# Mutating a nanobody against Flavobacterium TonB

The target is the biopolymer transporter TonB from Flavobacterium, or possibly one domain of it. The site combines a face of β-strands with neighbouring loops.

Target sequence: MKNFLLLAVLFFSIQLGYGQEKTIHPNQNSLYSSAGIEVKPDFPGGIKEFHKYIAKNYITPREAKEIKGKIYVTFIVEIDGSLTDIKVLRDLGFGTSEEAIRVLKLSPKWIPGQQKGMQVRSLFTLPISINGF

Starting nanobody: QVQLQESGGGLVQPGGSLRLSCAASGGTFITLESSWVRQAPGEGREWVSSILDFDGRTFYADSVKGRFTIARDNVKNTLYLLMDSLKSDDTAVYYCAKLVFSDPLGQSEHWGQGTQVTVSS

Co-folded model of the target and the binder:
């Protein structure tokens, strides 16, 4: 009985303290653009940590050792932090985009975007530097 | 500099239609994503619709799906929002926004000044 009372008080306080502003339930199948959402998606630790992840895990294809530049990718950051629908906007050829897709598929979970206090699916676009560019 | 100018807003009766336009100018840039975002009085901004400029895929907020259509004219460098079956809840200032890439600035986000849409009987 004493432990049940403590749990009830804790649940009641949590509901009053953190979830009381608005109960807004975005459709989980809806896709948001970064242009209008309140909290944009991000890599854990920010974009600097994403660049470190790429530098560590991207294996430059043999045919691309002399290729320098940026490729641009888009993807959906899902509410569970997984990346889906990965597409390359500007390819440099020679297997560089295929490797970028491979590395993105292996990414740690991202922090999803938020709208009205709820995690949402969102589009994200970013560059990946090839051979130091 | 990339500059965006919205137009086509106005007063319309419920059930009516409007076409918003967003003209882009200000140099050479690559548009990655184009969006419409609205803001009603006393509220935060609400994303309405986007188009991915490189493949033409379109996305809509649930509140406008089936009623609004995003489109572009690459010859005129103009983004459109075709709004049908307008409701009083659609009353807002409508902004166009673009995610662009340009040398040497890299990736940047640009916004227009907005155009007022009022749905009132």
């Amino acid at each position: 009985m004493k432990n049940f009372l403590l749990l009830a008080v804790l649940f009641f306080s949590i509901q009053l303290g953190y979830g009381q502003e608005k109960t807004i339930h975005p459709n989980q199948n809806s896709l948001y653009s970064s242009a209008g959402i309140e909290v944009k998606p991000d890599f854990p630790g920010g974009i600097k940590e994403f660049h470190k992840y790429i530098a560590k895990n991207y294996i430059t294809p043999r045919e691309a050792k002399e290729i320098k530049g940026k490729i641009y990718v888009t993807f959906i950051v899902e509410i569970d932090g997984s990346l889906t629908d990965i597409k390359v906007l500007r390819d440099l050829g020679f297997g560089t985009s295929e490797e970028a897709i491979r590395v993105l598929k292996l990414s740690p979970k991202w922090i999803p975007g938020q709208q009205k206090g709820m995690q949402v699916r969102s589009l994200f676009t970013l560059p990946i530097s090839i051979n130091g560019f | 500099q990339v500059q965006l100018q919205e137009s086509g807003g106005g007063l319309v009766q419920p059930g009516g239609s409007l076409r918003l336009s967003c003209a882009a100018s200000g140099g050479t840039f690559i548009t990655l994503e184009s969006s419409w975002v609205r803001q009603a009085p006393g509220e935060g901004r609400e994303w309405v619709s986007s188009i991915l400029d490189f493949d033409g895929r379109t996305f809509y907020a649930d509140s406008v799906k089936g009623r609004f259509t995003i489109a572009r004219d690459n010859v005129k460098n103009t983004l459109y929002l075709l709004m049908d079956s307008l409701k009083s809840d659609d009353t807002a200032v409508y902004y166009c926004a673009k995610l662009v890439f340009s040398d040497p600035l890299g990736q940047s986000e640009h916004w227009g000044q907005g155009t007022q849409v009022t749905v009132s009987s």

Residues are numbered sequentially along each chain, not by an antibody scheme. All structures are predicted, and every outcome comes from comparing computed interfaces rather than from measurement. Each mutant is made from, and compared with, the best design so far, called the baseline.

## Q107T/E109D

What happens when two CDR3 side chains are shortened together?

Result: Q107T/E109D is predicted to bind far more weakly. In the baseline, binder Q107 hydrogen-bonds to the backbone of target T125, and binder E109 forms a salt bridge with target K40. Shorter side chains may not reach, but the mutant cannot be placed reliably, and this pair alone singles out neither mutation.

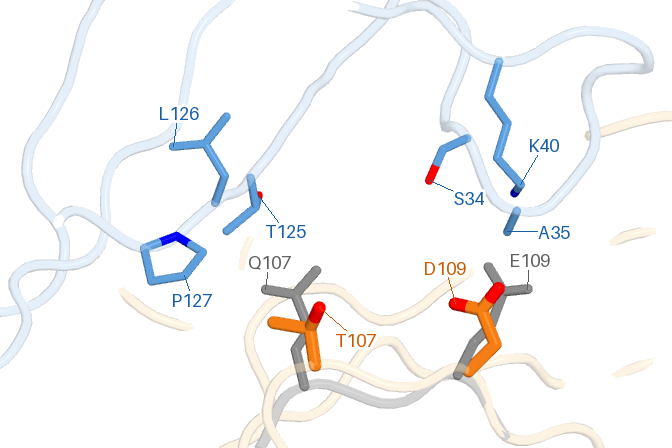
Q107T/E109D overlaid on the baseline pose near target K40 and T125, with old side chains gray, new ones orange and target residues blue. These views use one predicted model apiece and draw its polar contacts as dashes; some don't hold up in repeat predictions, and the text doesn't count them.

## F59R

Can arginine replace an aromatic ring in CDR2?

Result: F59R underperforms in silico. Binder F59 rests against target L31, whereas the mutant's placement is uncertain. A charged group probably suits this hydrophobic neighbour poorly.

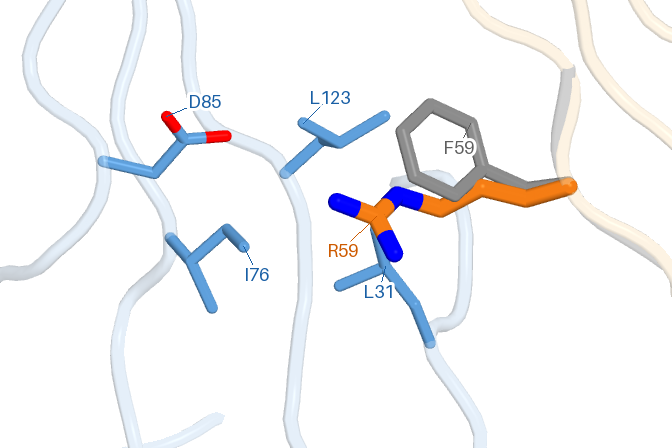
F59R overlaid on the baseline pose near target L31, I76, D85 and L123.

## F54Y/F59Y

What does adding a hydroxyl to both CDR2 phenylalanines do?

Result: F54Y/F59Y is predicted to be neutral and is not kept. Binder Y54 retains target L89 and adds Y72 and R90, while binder Y59 retains target L31 and adds L123. The salt bridge from binder R57 to target D85 is lost, perhaps offsetting the extra packing.

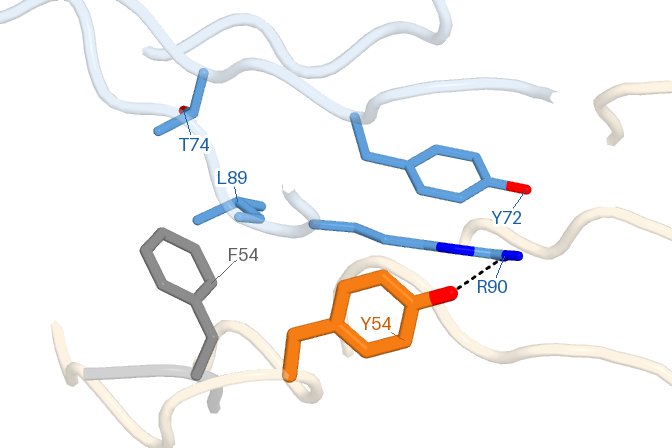
F54Y beside target Y72, T74, L89 and R90.

## E109R

How does reversing a charge in CDR3 affect the design?

Result: Predicted affinity rises with E109R, which becomes the baseline. The salt bridge to target K40 gives way to a hydrogen bond with target S34 and packing against A35, suggesting that arginine's reach suits this loop. Elsewhere, binder D103 gains a salt bridge with target K70, and binder L52 leaves target L123.

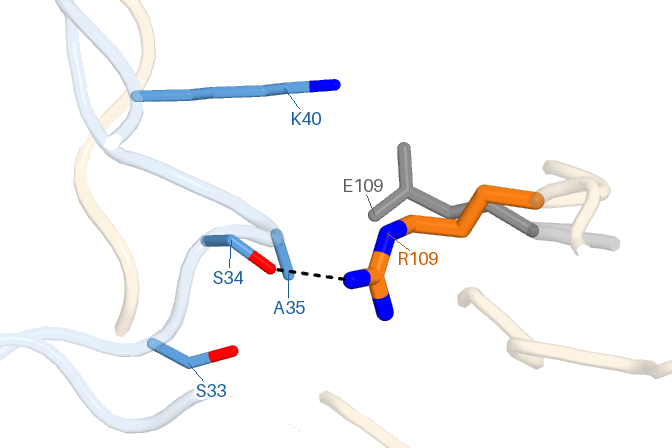
E109R with target S33, S34, A35 and K40.

## Q107T

What does threonine at binder position 107 do by itself?

Result: Q107T leaves predicted affinity about the same and is not adopted. Binder Q107 hydrogen-bonds to the target T125 backbone and touches target L126 and P127. Threonine keeps only the P127 contact, so that hydrogen bond appears dispensable.

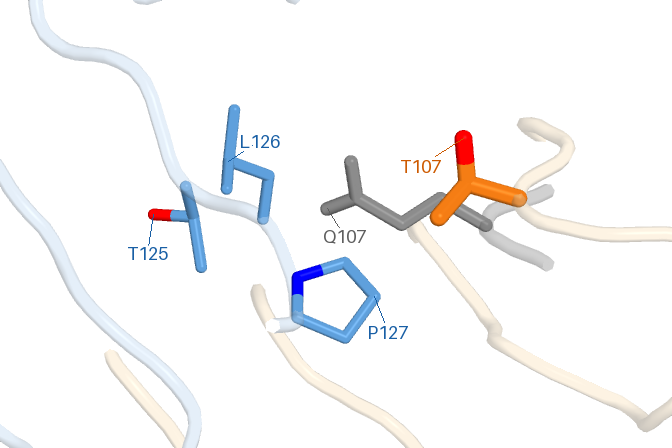
Q107T beside target T125, L126 and P127.

## R109D

How does a short acid compare with the new arginine?

Result: R109D is predicted to be strongly deleterious. Binder R109 engages target S34 and A35, but the aspartate mutant has no dependable binding mode. Since the starting design accommodates glutamate here, short reach may matter as well as charge. Aspartate is also now the likelier cause of the Q107T/E109D loss.

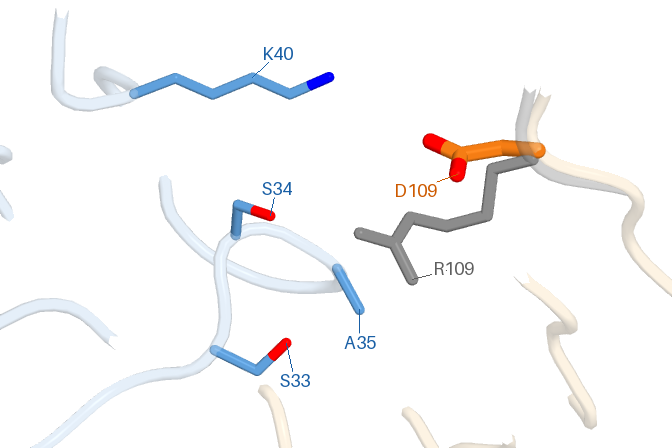
R109D overlaid on the baseline pose near target S34, A35 and K40.

## E33H/Q107K

What follows from pairing histidine in CDR1 with lysine in CDR3?

Result: E33H/Q107K is far inferior by the score. It replaces the binder side chains that hydrogen-bond to target S33 and the target T125 backbone. The resulting complex is too uncertain to read, and the two effects cannot be separated.

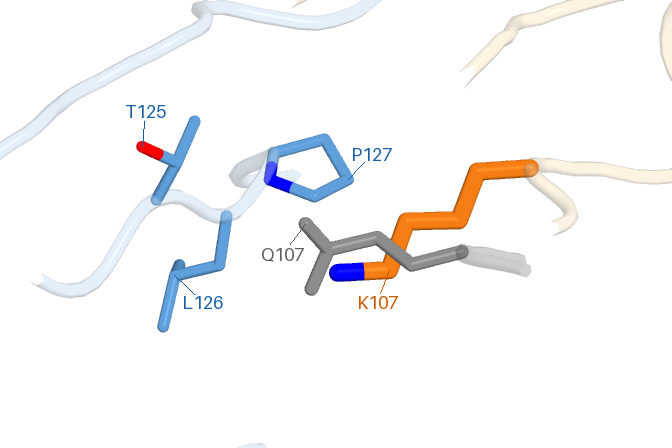
Q107K overlaid on the baseline pose near target T125, L126 and P127.

## E33T

Can a small hydroxyl side chain stand in for binder E33?

Result: With E33T, predicted affinity falls steeply. Glutamate hydrogen-bonds to target S33, while the mutant finds no convincing position. Threonine gives up both length and charge, and either could matter.

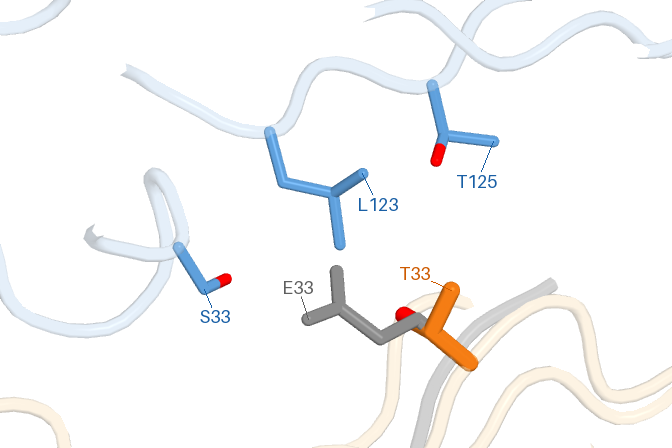
E33T overlaid on the baseline pose near target S33, L123 and T125.

## S50F/F101K

What if CDR2 gains a ring while CDR3 trades one for lysine?

Result: S50F/F101K underperforms badly in silico. Binder S50 only grazes target S33, while binder F101 lies against target K70, Y72 and P127. Crowding at position 50 or repulsion from target K70 is plausible, but no trustworthy structure distinguishes them.

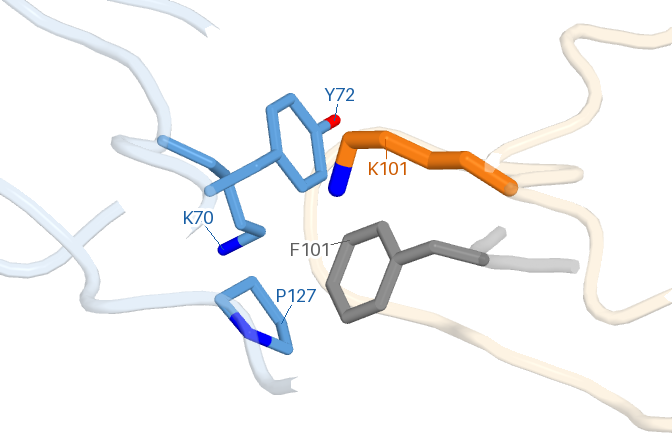
F101K overlaid on the baseline pose near target K70, Y72 and P127.

## E33Q

What happens when binder E33 keeps its shape but loses its charge?

Result: E33Q is predicted to bind much more weakly. Glutamine could in principle preserve the hydrogen bond to target S33, yet the mutant has no reliable placement. This points to the carboxylate itself being important.

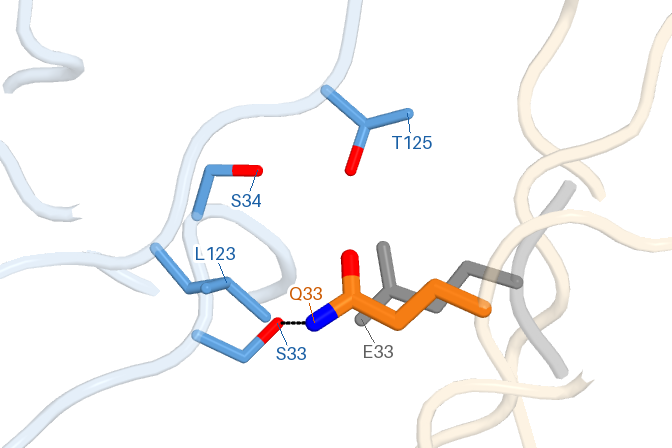
E33Q with target S33, S34, L123 and T125.

## F54M

How does flexible methionine compare with the ring at binder position 54?

Result: F54M outperforms the baseline in silico and is carried forward. Both side chains touch target Y72, L89 and R90, and binder D55 now also meets target L89. Methionine may adapt better to this surface, though its unchanged partners do not establish that.

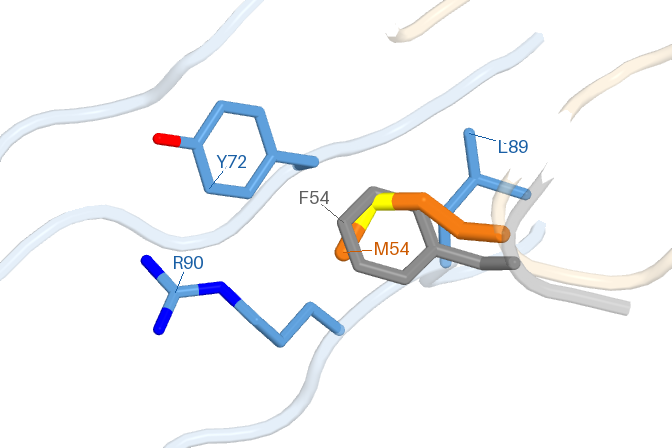
F54M beside target Y72, L89 and R90.

## S50L

What does a larger, hydrophobic residue do at binder position 50?

Result: S50L is predicted to be highly deleterious. Serine only brushes target S33, whereas leucine reaches target L123 and the nanobody shifts. Binder W47 and W111 gain packing on target L31 and A35, respectively, but binder I30 leaves target Y72 and binder L32 leaves target T125. The backbone hydrogen bond between binder W47 and target G36 also breaks. The added bulk seems to displace the interface.

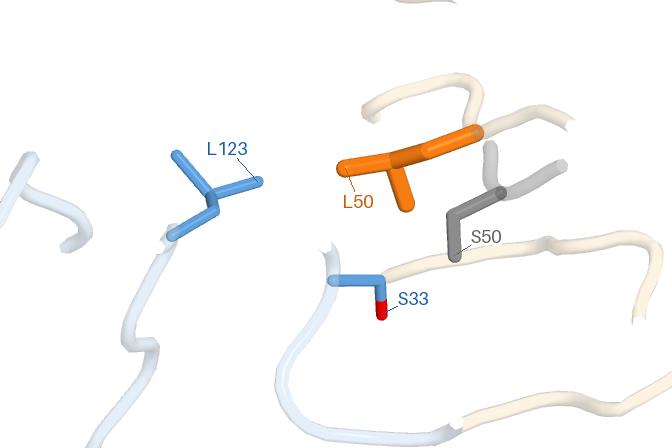
S50L with target S33 and L123.

## L52I/F101Y

Do two conservative mutations in CDR2 and CDR3 make a difference?

Result: L52I/F101Y is predicted to bind more tightly and becomes the baseline. Binder I52 keeps target T74 and adds L89, while binder Y101 retains the ring's contacts with target K70, Y72 and P127. Binder W47 gains target L31, although binder M54 loses target R90 and binder D55 loosens from target L89. Better hydrophobic fit may contribute, but neither mutation can be credited alone.

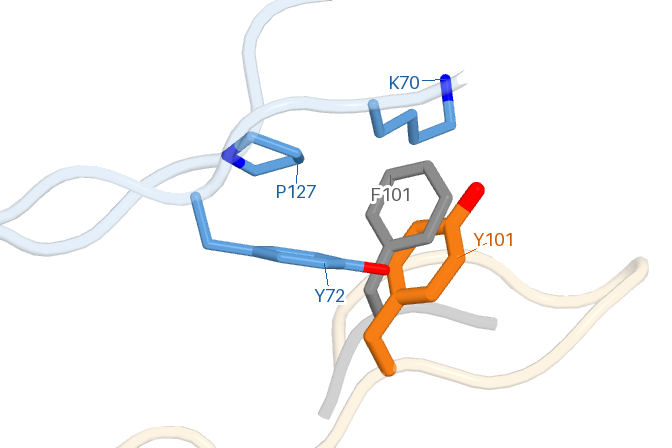
F101Y beside target K70, Y72 and P127.

## E33Q/S108H

How does glutamine at binder position 33 fare alongside a CDR3 histidine?

Result: E33Q/S108H is markedly inferior by the score. Binder Q33 still hydrogen-bonds to target S33, and position 108 makes no lasting contact before or after. Target G36, however, loses its packing with binder V37 and its backbone hydrogen bond with binder W47. Keeping the S33 bond is apparently not enough.

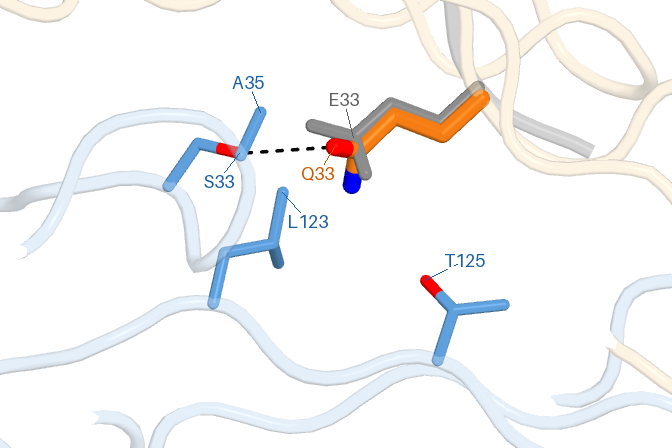
E33Q with target S33, A35, L123 and T125.

## L32S

Can a small polar residue replace the CDR1 leucine?

Result: Predicted affinity falls sharply with L32S. Binder L32 spans target Y72 and T125, but serine touches only T125 and the nanobody moves. Binder E33 and S50 gain contacts around target S33, while binder V37 leaves target A35, binder I52 leaves target L89, and binder W47 loses its backbone bond to target G36. Leucine's bulk probably helps set the orientation.

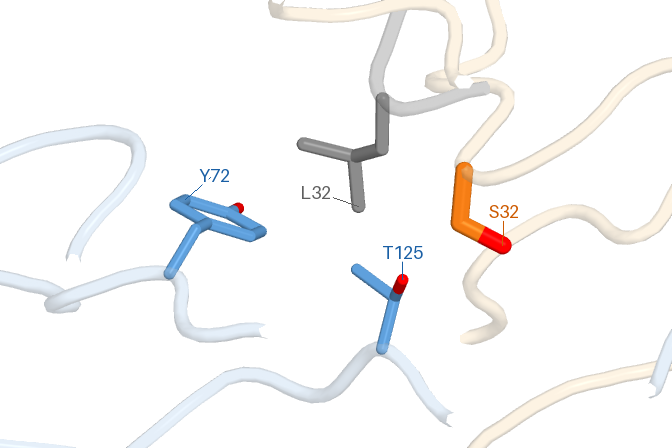
L32S beside target Y72 and T125.

## E33Q on the updated baseline

What does E33Q do alone, with binder I52, M54 and Y101 in place?

Result: E33Q again underperforms heavily in silico. The baseline's glutamate bonds to target S33, while the mutant's arrangement is unresolved. S108H is therefore not needed to explain the large loss in the earlier pair.

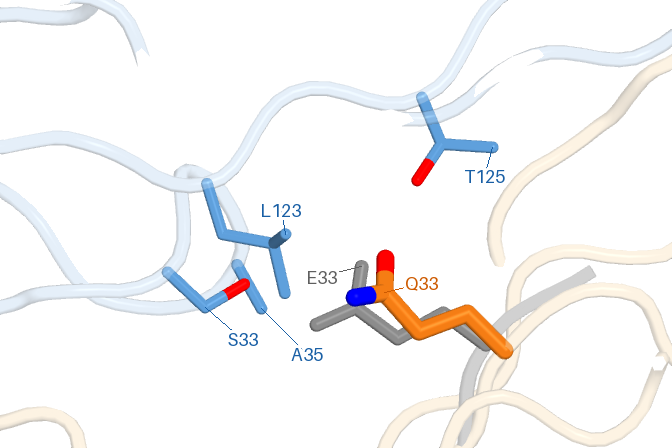
E33Q overlaid on the baseline pose near target S33, A35, L123 and T125.

## I30H/Y101Q

What if two binder residues beside target Y72 become more polar?

Result: I30H/Y101Q performs about like the baseline in silico and is not kept. Binder H30 touches target Y72 as isoleucine does, and binder Q101 keeps Y72 but loses target K70 and P127. Binder M54 regains target R90, which may compensate.

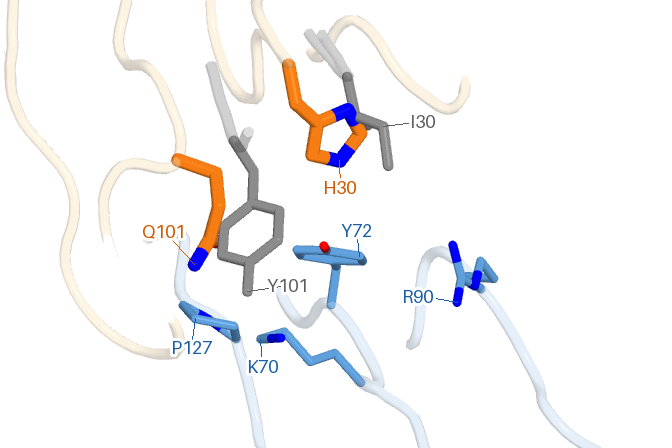
I30H/Y101Q with target K70, Y72, R90 and P127.

## D55Y

What does an aromatic residue do at the edge of the CDR2 contact?

Result: D55Y is predicted to bind far more weakly. Binder D55 scarcely reaches target L89, and tyrosine finds no stable partner. Binder R57 loses a hydrogen bond to target T74, while binder E43 gains a salt bridge with target K116. These contacts do not readily explain so large a loss.

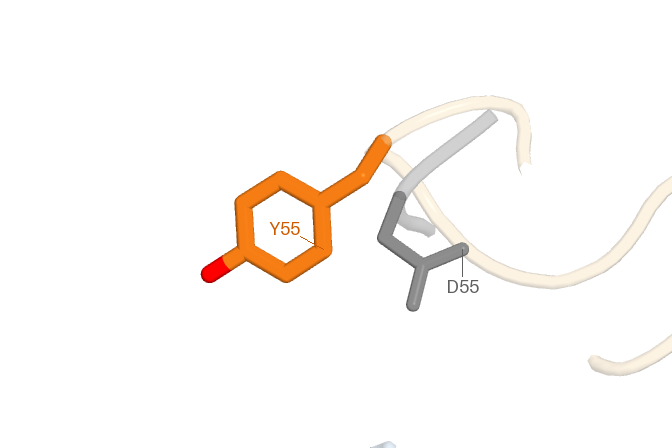
D55Y with the baseline binder overlaid on the mutant's pose and no target residue near enough to draw.

## What this target wants from a binder

The best design overall carries L52I/M54 as its CDR2 changes (from L52I/F54M) together with F101Y/E109R in CDR3. It far outperforms the start in silico, and its interface is confidently predicted.

Final sequence: QVQLQESGGGLVQPGGSLRLSCAASGGTFITLESSWVRQAPGEGREWVSSIIDMDGRTFYADSVKGRFTIARDNVKNTLYLLMDSLKSDDTAVYYCAKLVYSDPLGQSRHWGQGTQVTVSS

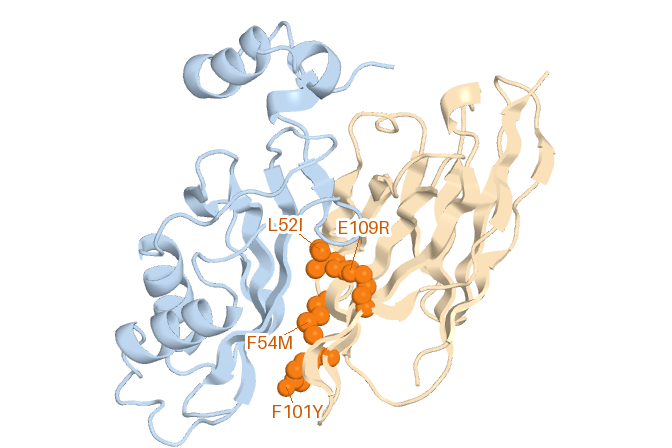
The final complex, with the target pale blue, the binder pale orange and the L52I/F54M/F101Y/E109R side chains as orange spheres.

The predictions favor hydrophobic cover across the target's strands: binder L32 on target Y72 and T125, binder I52 and M54 on target L89, and an aromatic binder residue 59 on target L31 and L123. Binder Y101 covers target K70, Y72 and P127, although glutamine is tolerated there alongside I30H. Binder position 107 accepts either glutamine or threonine.

Around target S33 to G36, they favor glutamate at binder position 33, a long arginine at 109 and a small residue at 50. Binder framework residues V37 and W47 also hold this stretch, and several poorly ranked mutants lose the W47 backbone bond to target G36. Binder R57 and D62 add polar links to target D85 and S30, respectively, though neither is tested by mutation.

The predictions argue against replacing binder E33, even with glutamine, and against serine at 32, bulk at 50, tyrosine at 55, arginine at 59 or aspartate at 109. A new contact appears to be worth little when it disturbs how the rest of the nanobody sits.